Editing a nanobody against glucose-specific phosphotransferase enzyme IIA component

The target is the glucose-specific phosphotransferase enzyme IIA component from Actinomycetes: MLDLLRKWKRQIVGETHMEPHVAHEALYRPVQGRAVDITEVPDPVFAQKIMGDGFAVLPDEGVFRAPVAGELVLVAETMHAFAIRTDAGAEVLVHIGIDTVGLKGEGFTAHAQAGRWVQAGEPIISCDLRSQEAKVPSMITPVVVTNGDRFTMTGRNLSAANDGAVAVIVSN

The starting nanobody, numbered sequentially along its chain, is: QVQLQESGGGLVQPGGSLRLSCAASGSTSGIFYMGWYRQPPGKQREWVATINRIGKSLYADSVKGRFAISRDNAKNTVYLQMNDLKPEDTAVYYCNAPGIDPESWGQGTQVTVSS

Folding the sequences together gives this model.
């Protein structure tokens, strides 16, 4: 009975009808460096995915770029973080380093303002990496999807080339 | 730009319960998680609990199993249910909605656990 009802619904609605509405966004490193699992971040809010699922980058340089195209919806007052909303509505946060809010903007430069559309790879925030590394526990940079009830990160490739996708964001 | 208002504190006997509330208003679209901290008399502020936008929570070891954090996304409000209260839970309780700016705090609400 239940199995026949399930087959009937698939035939009428089409099991793949929801697939045309699935958004697919490639997610890139915001900064040159080694991509690592989010659980390696030395901050439980990130490592335990309270901010959302994601990955992190151990940066080799201090230029932090949009990891995905979209609207720049947040540049932190102290310029240590920014967030992008994709056209499909996924919200991606880049948090530059750990405890970097405590630097109170010193050594950071914003290259874009909240409210404008940005392309993947566009510079958003830069800093003097060597100087900042001396002042905080780590410059490891989480990249997280903050609305995980609507979007899922999948297709992880932490070994991707520097200009290659590290993950894919798909709508739920 | 985010305003936080704590409420629900008071005097309670050991073993009793209180429910704290924290309402967020203003520019709330950038709030990624909310949490509770407390400052015991003569001590530094310490973390208590955190909850994210989808209901995932973390607790300090000292309150695990006794406190429960929850949220109402429609009201931008988080709650802290505090059960089996002990004298060492006496503190001013602060909520925090940092998103990415942990310097944003409410005014605090006093919880006093005394017989």

All structures and binding outcomes here are computed predictions, and none has been measured.

The first step, N52->L in CDR2, renders the binder far less potent in the prediction. The binder's N52 rests against target I50 and hydrogen-bonds to its backbone, while the leucine variant cannot be placed reliably on the target. Leucine is similar in size but has no polar side-chain group, which suggests that the hydrogen bond helps anchor the loop. The starting design remains the parent, the best design so far and the base for the next edit.

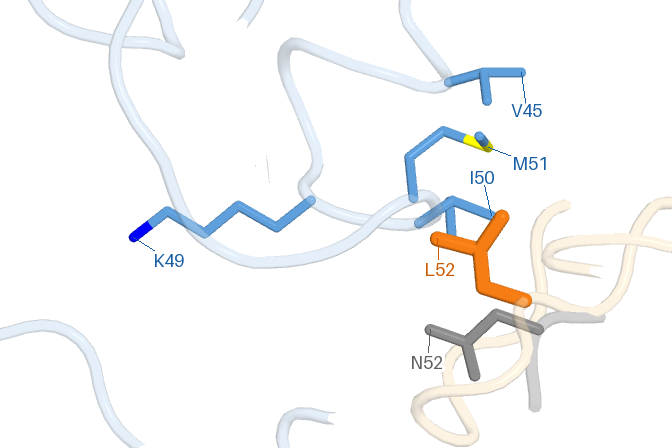
N52->L, laid onto the parent's pose near target K49, I50 and M51, with the old side chain gray, the new one orange and target residues blue. Throughout, dashed lines are the polar contacts of just the one model drawn; only those that persist from model to model count as bonds in the text.

For P102->E in CDR3, the predicted change in binding is an increase. The proline only grazes target V101, and the glutamate makes no lasting contact. Next door, however, the binder's D101 settles against target A76 and E77 and gains a hydrogen bond to the T78 backbone. Elsewhere, binder F32 loses target L74, binder I100 loses target A81, and binder K56 loses a hydrogen bond to the backbone of target Q48. Removing the rigid proline may let CDR3 seat D101 better. This variant becomes the parent.

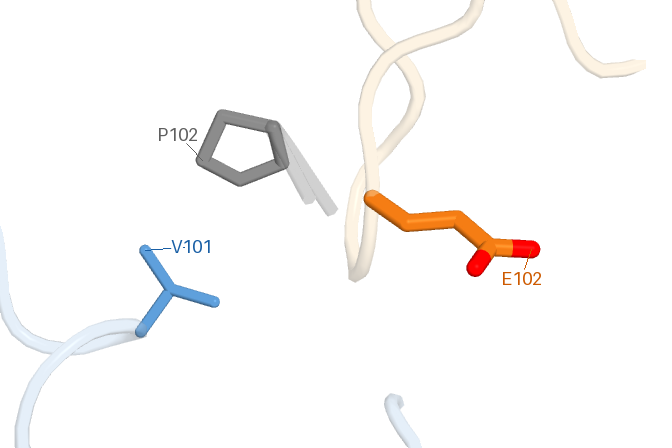
P102->E, shown with target V101.

When it comes to Y33->F in CDR1, predicted binding gets worse. Both rings lie against target V45, I50 and M51, a hydrophobic patch. The edit removes only a hydroxyl, which has no evident partner on the target, so the contacts do not explain the loss. The parent keeps Y33.

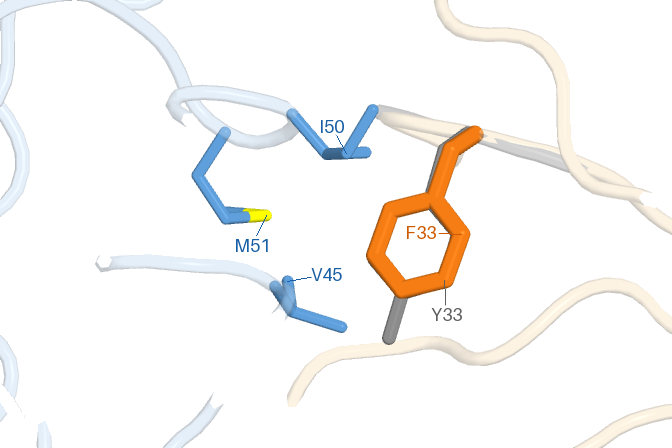
Y33->F beside target V45, I50 and M51.

F32->L, also in CDR1, renders the binder less potent in the model. Leucine reaches target M51 and T146 just as phenylalanine does. A broad aromatic ring may cover this surface more fully than a small branched side chain, although the partners are the same. The edit is dropped.

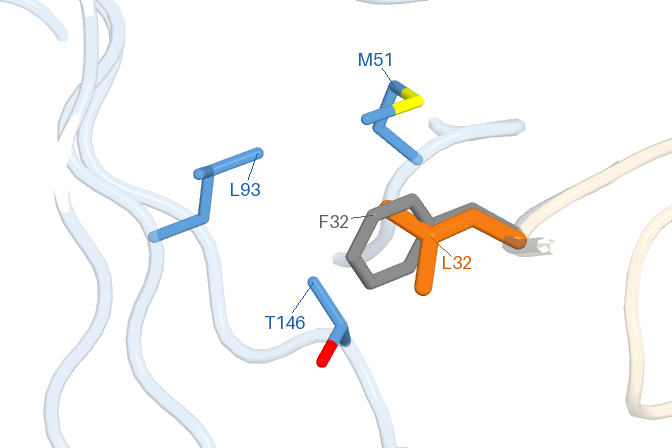
F32->L with target M51, L93 and T146.

The computed effect of I100->F in CDR3 is a decrease in binding. The isoleucine sits against target L74, A76 and L93, and its backbone hydrogen-bonds to target H80. Phenylalanine keeps that bond and the two leucines, trading A76 for A81 and H95. Reaching more residues need not mean fitting better, and this largely hydrophobic site may prefer the shape of isoleucine. I100 stays.

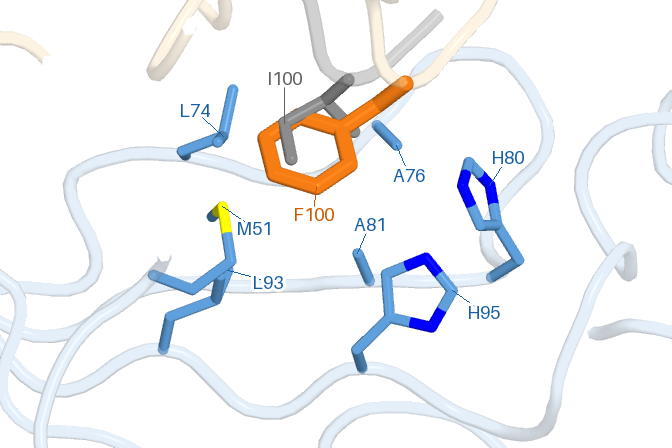
I100->F among target L74, A76, H80, A81, L93 and H95.

With N52->Y, I100->Y and D101->N together, predicted binding gets much worse, and no dependable complex emerges. In the parent, N52 bonds to the backbone of target I50 and I100 lies among hydrophobic target residues. Binder D101 hydrogen-bonds to the backbones of target E77 and T78 and to T78 itself. Asparagine would remove the like-charge pairing with E77, but any benefit is invisible alongside two bulky new tyrosines. No one edit can be blamed, and all are discarded.

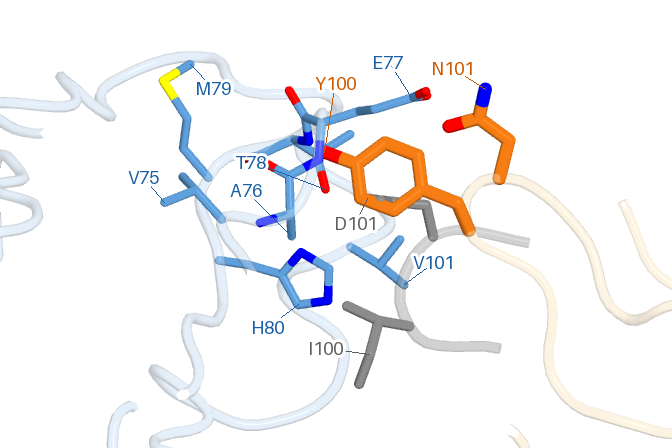
D101->N and I100->Y, laid onto the parent's pose near target A76, E77, T78 and H80.

K56->Q in CDR2 leaves the binder neither more nor less potent in the prediction. The lysine lies along target K49 and I50, whereas glutamine merely brushes K49. Neither the positive charge nor the closer packing appears essential when another long, polar side chain takes over. With nothing gained, the parent keeps K56.

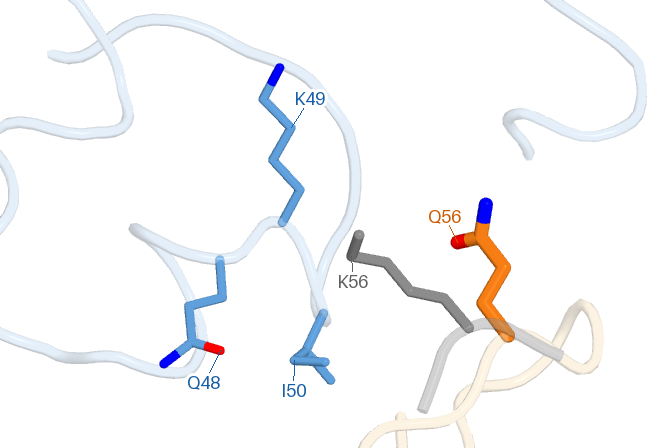
K56->Q next to target Q48, K49 and I50.

For Y33->I, the predicted change in binding is a decrease. Isoleucine still meets target V45, I50 and M51, so the contacts again offer no explanation. Since phenylalanine also falls short, hydrophobicity alone seems insufficient, and the full shape or polarity of tyrosine may matter. The parent is unchanged.

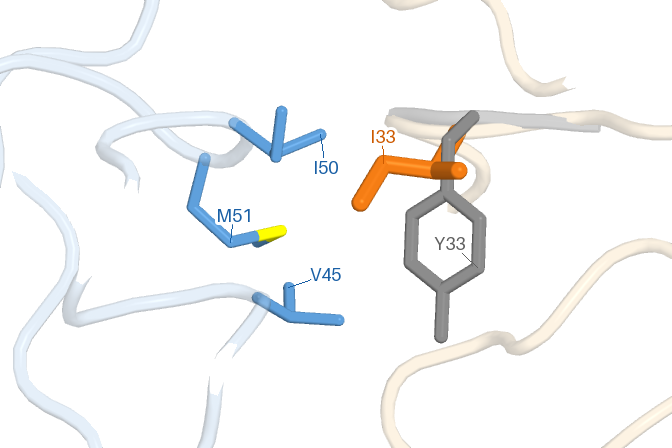
Y33->I against target V45, I50 and M51.

As for Y33->M, modelled binding gets much worse. Where tyrosine covers target V45, I50 and M51, the methionine variant finds no convincing pose. A flexible chain may be a poor substitute for a rigid ring here, and each hydrophobic replacement has now fared worse than tyrosine. Y33 is retained.

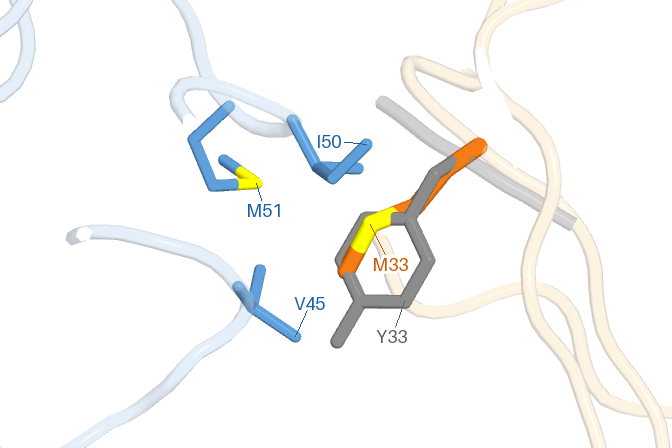
Y33->M with target V45, I50 and M51.

The combination of F32->W, T50->K and I100->V is predicted to render the binder less potent. Tryptophan adds target L74 and L93 to the M51 and T146 contacts. In CDR2, the binder's T50 only skims the target's I50, and its lysine replacement leans on target V45, bringing a charge near a hydrophobic surface. The shorter V100 keeps target L74, A76 and the H80 bond but loses L93. Either of those two edits could be masking a useful tryptophan, but this step cannot tell. None is kept.

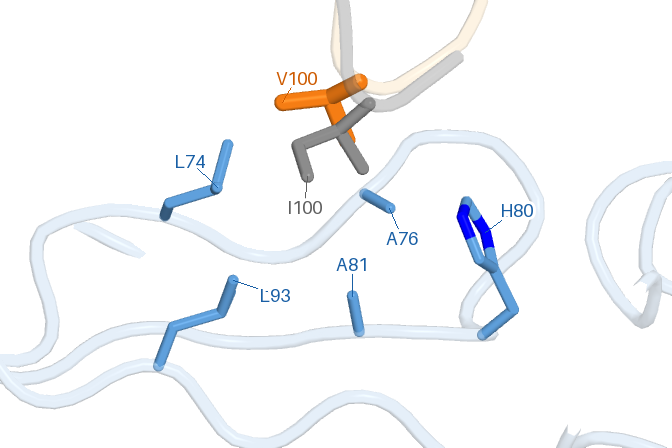
I100->V among target L74, A76, H80, A81 and L93.

For I54->Y with L58->M, both in CDR2, the computed change in binding is an increase. Tyrosine extends the contact at position 54 from target D149 to G148, where the absence of a side chain can let a ring lie close to the backbone. Methionine keeps leucine's contacts with target Q48 and I50 and also reaches P44 and V45 in the target's helix, as suits a longer, flexible hydrophobic chain. Either or both may account for the gain, and the pair goes into the new parent.

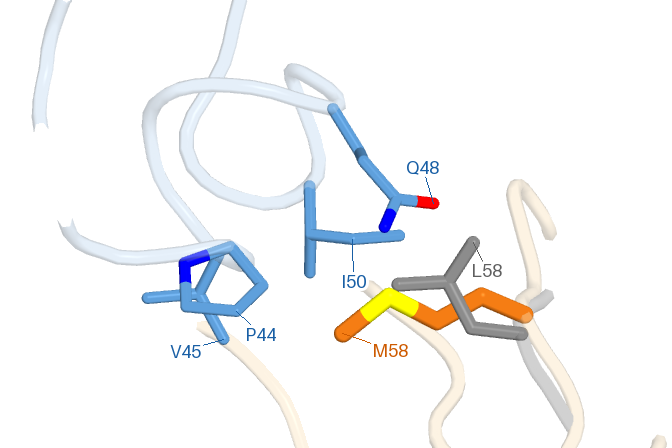
L58->M beside target P44, V45, Q48 and I50.

When it comes to K56->V with D101->Y, predicted binding gets much worse, and the model cannot settle on a complex. Valine shortens a side chain that lies along target K49 and I50. Tyrosine puts a large ring where a small aspartate hydrogen-bonds with target E77 and T78. Either could be disruptive, and the parent stays as it is.

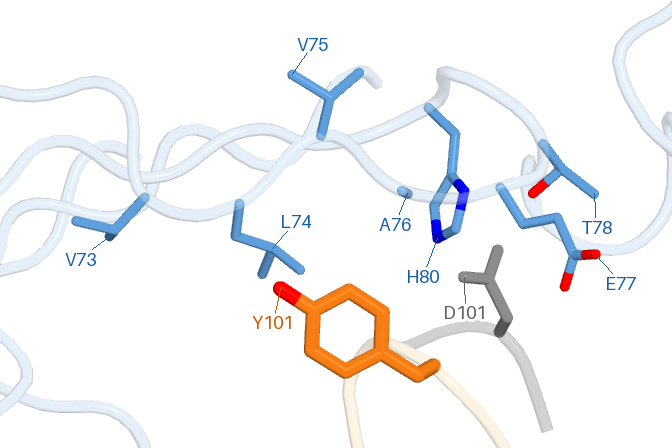
D101->Y, laid onto the parent's pose near target A76, E77, T78 and H80.

K56->V alone renders the binder far less potent in the model. Valine loses target K49 and makes only glancing contact with I50, and the binder shifts on the target. Given that glutamine was tolerated, a short, branched side chain may fit poorly in this parent. The result also means that the previous loss cannot be pinned on D101->Y. K56 stays.

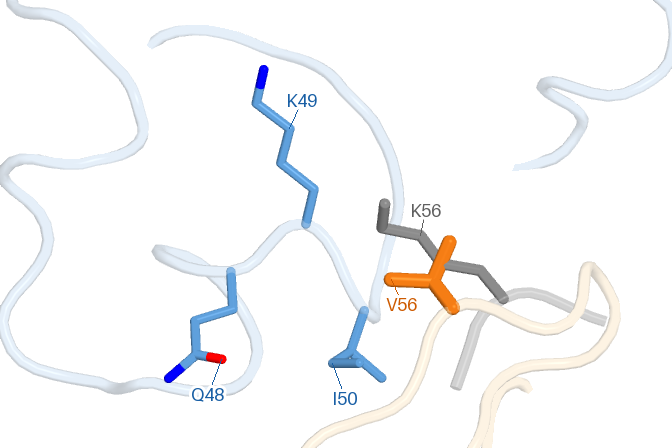
K56->V near target Q48, K49 and I50.

The predicted change for F32->I with M58->F is a large decrease in binding, with no reliable pose. The first edit removes the ring that meets target M51 and T146, much as the earlier leucine did. The second puts a stiff ring in place of the methionine spanning target P44, V45, Q48 and I50. Their separate costs are unknown, and both are dropped.

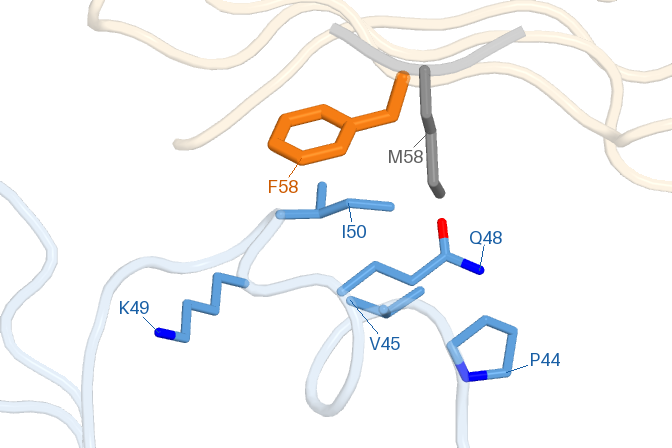
M58->F with target P44, V45, Q48, K49 and I50.

With F32->Y, K56->V and G99->M, computed binding gets much worse. Y32 keeps target M51 and T146, V56 holds only target I50, and position 99 in CDR3 has no stable contact before or after. Binder R53 gains a hydrogen bond to the backbone of target T146, and binder Y54 gains one to target D149. In CDR3, though, I100 loses target A76 and D101 loses a bond to target T78. Replacing glycine may distort that loop, but K56->V is costly enough alone to account for the result. The parent is unchanged.

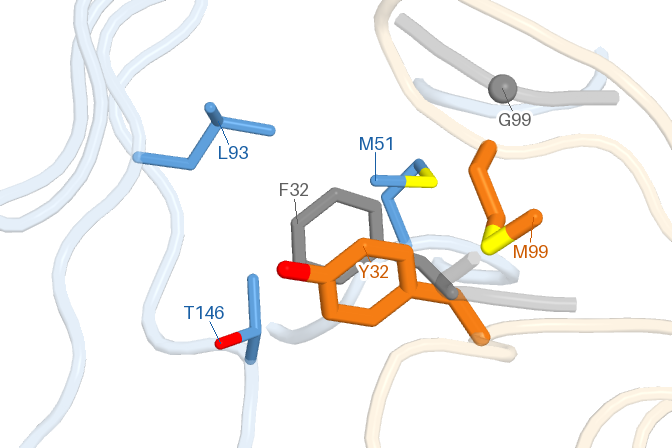
F32->Y and G99->M, shown with target M51, L93 and T146.

Y33->F, S57->N and D101->A together are predicted to render the binder far less potent, and its placement becomes uncertain. Y33->F has already proved unfavorable alone, while S57 in CDR2 has only marginal contact with target I50. Alanine removes the charge near target E77, but also any side-chain hydrogen bonding to that loop. This plausibly adds to the loss, though the step does not isolate it. All are discarded.

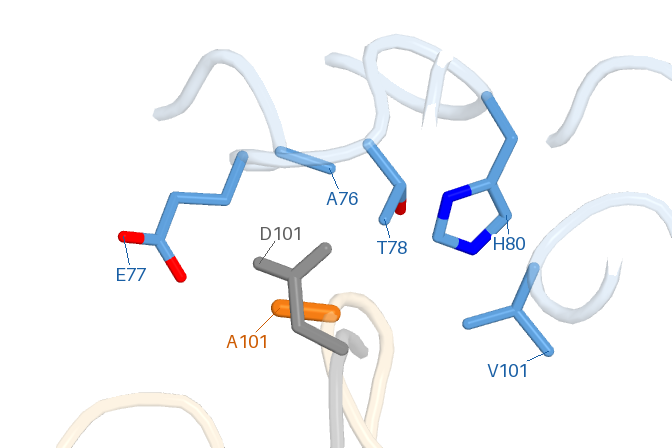
D101->A near target A76, E77, T78 and H80.

For F32->Y, K56->V and P98->V, the predicted change in binding is an increase. Y32 again meets target M51 and T146, V56 lightly touches target Q48, K49 and I50, and position 98 in CDR3 makes no lasting contact as proline or valine. Elsewhere, binder T50 closes onto target I50, binder R53 bonds to the backbone of target T146, and binder I100 regains target A81.

This set differs from the earlier one containing Y32 and V56 only in having P98->V instead of G99->M, so the difference traces to those CDR3 positions. Releasing the proline while keeping the glycine may let the loop seat better. V56 is evidently tolerated in this setting, which does not show that it helps. All three edits enter the parent.

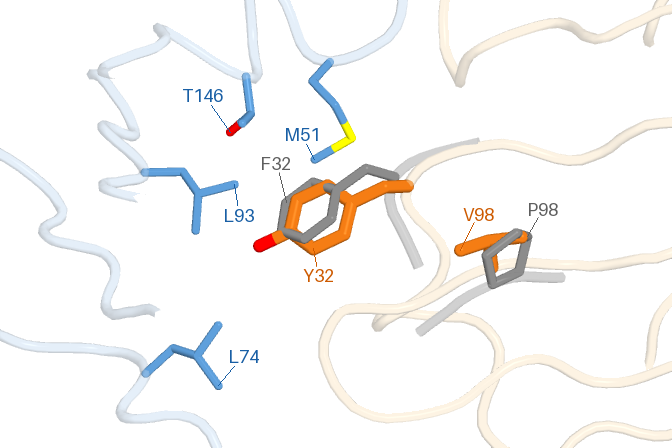
F32->Y and P98->V, shown with target M51, L74, L93 and T146.

When it comes to Y32->P, Y33->D and M58->T, predicted binding gets much worse, and no trustworthy pose is found. Proline removes the ring against target M51 and T146 and constrains the CDR1 backbone. Aspartate brings a charge to the hydrophobic patch of target V45, I50 and M51, and threonine is probably too short to span target P44, V45, Q48 and I50. Any of these could contribute, and the parent stands.

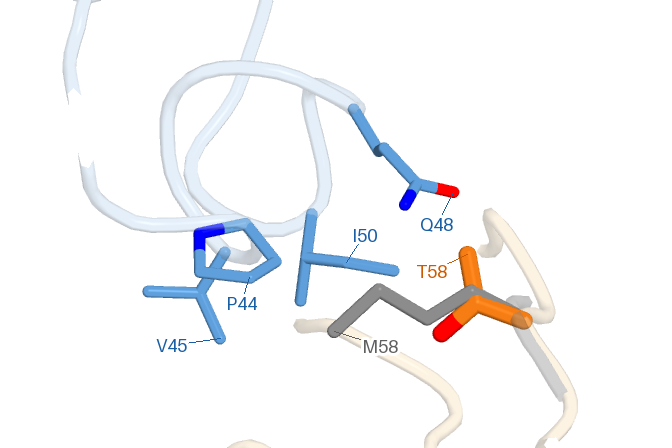
M58->T, laid onto the parent's pose beside target P44, V45, Q48 and I50.

The best design overall carries F32->Y, I54->Y, K56->V, L58->M, P98->V and P102->E. It has a confidently modelled interface and is predicted to bind far better than the start: QVQLQESGGGLVQPGGSLRLSCAASGSTSGIYYMGWYRQPPGKQREWVATINRYGVSMYADSVKGRFAISRDNAKNTVYLQMNDLKPEDTAVYYCNAVGIDEESWGQGTQVTVSS

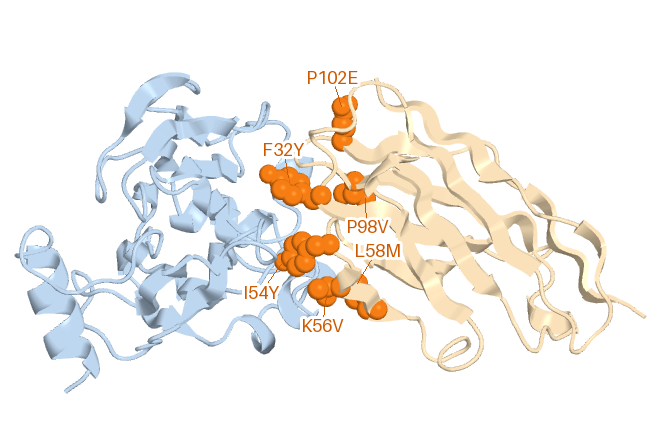
The final complex, with the target pale blue, the binder pale orange and the side chains that differ from the start as orange spheres.

The predictions favor a binder that covers two hydrophobic areas of this target. Around target V45, I50 and M51, they favor tyrosine at binder position 33 and an aromatic ring at 32, with methionine at 58 reaching toward the helix. At target L74, A76, A81 and L93, they favor isoleucine at binder position 100, whose backbone bonds to target H80.

Polar contacts complete the modelled interface. Binder N52 bonds to the backbone of target I50, and binder R53 forms a salt bridge with target E91, though that arginine was never varied. Binder Y54, which arrived together with M58, lies along target N147 to D149 and bonds to the G148 backbone. Binder D101 bonds to target E77 and T78 despite the like charge nearby, and every variant replacing it fares poorly, although always with other edits present.

The predictions argue against leucine at binder positions 32 and 52, phenylalanine at 100, and replacing Y33 with a merely hydrophobic residue. Valine at 56 is a risk that depends on its surroundings. They also favor exploring CDR3 positions that hardly contact the target, since replacing P102, and replacing P98 alongside other edits, both accompany closer contacts by neighboring residues.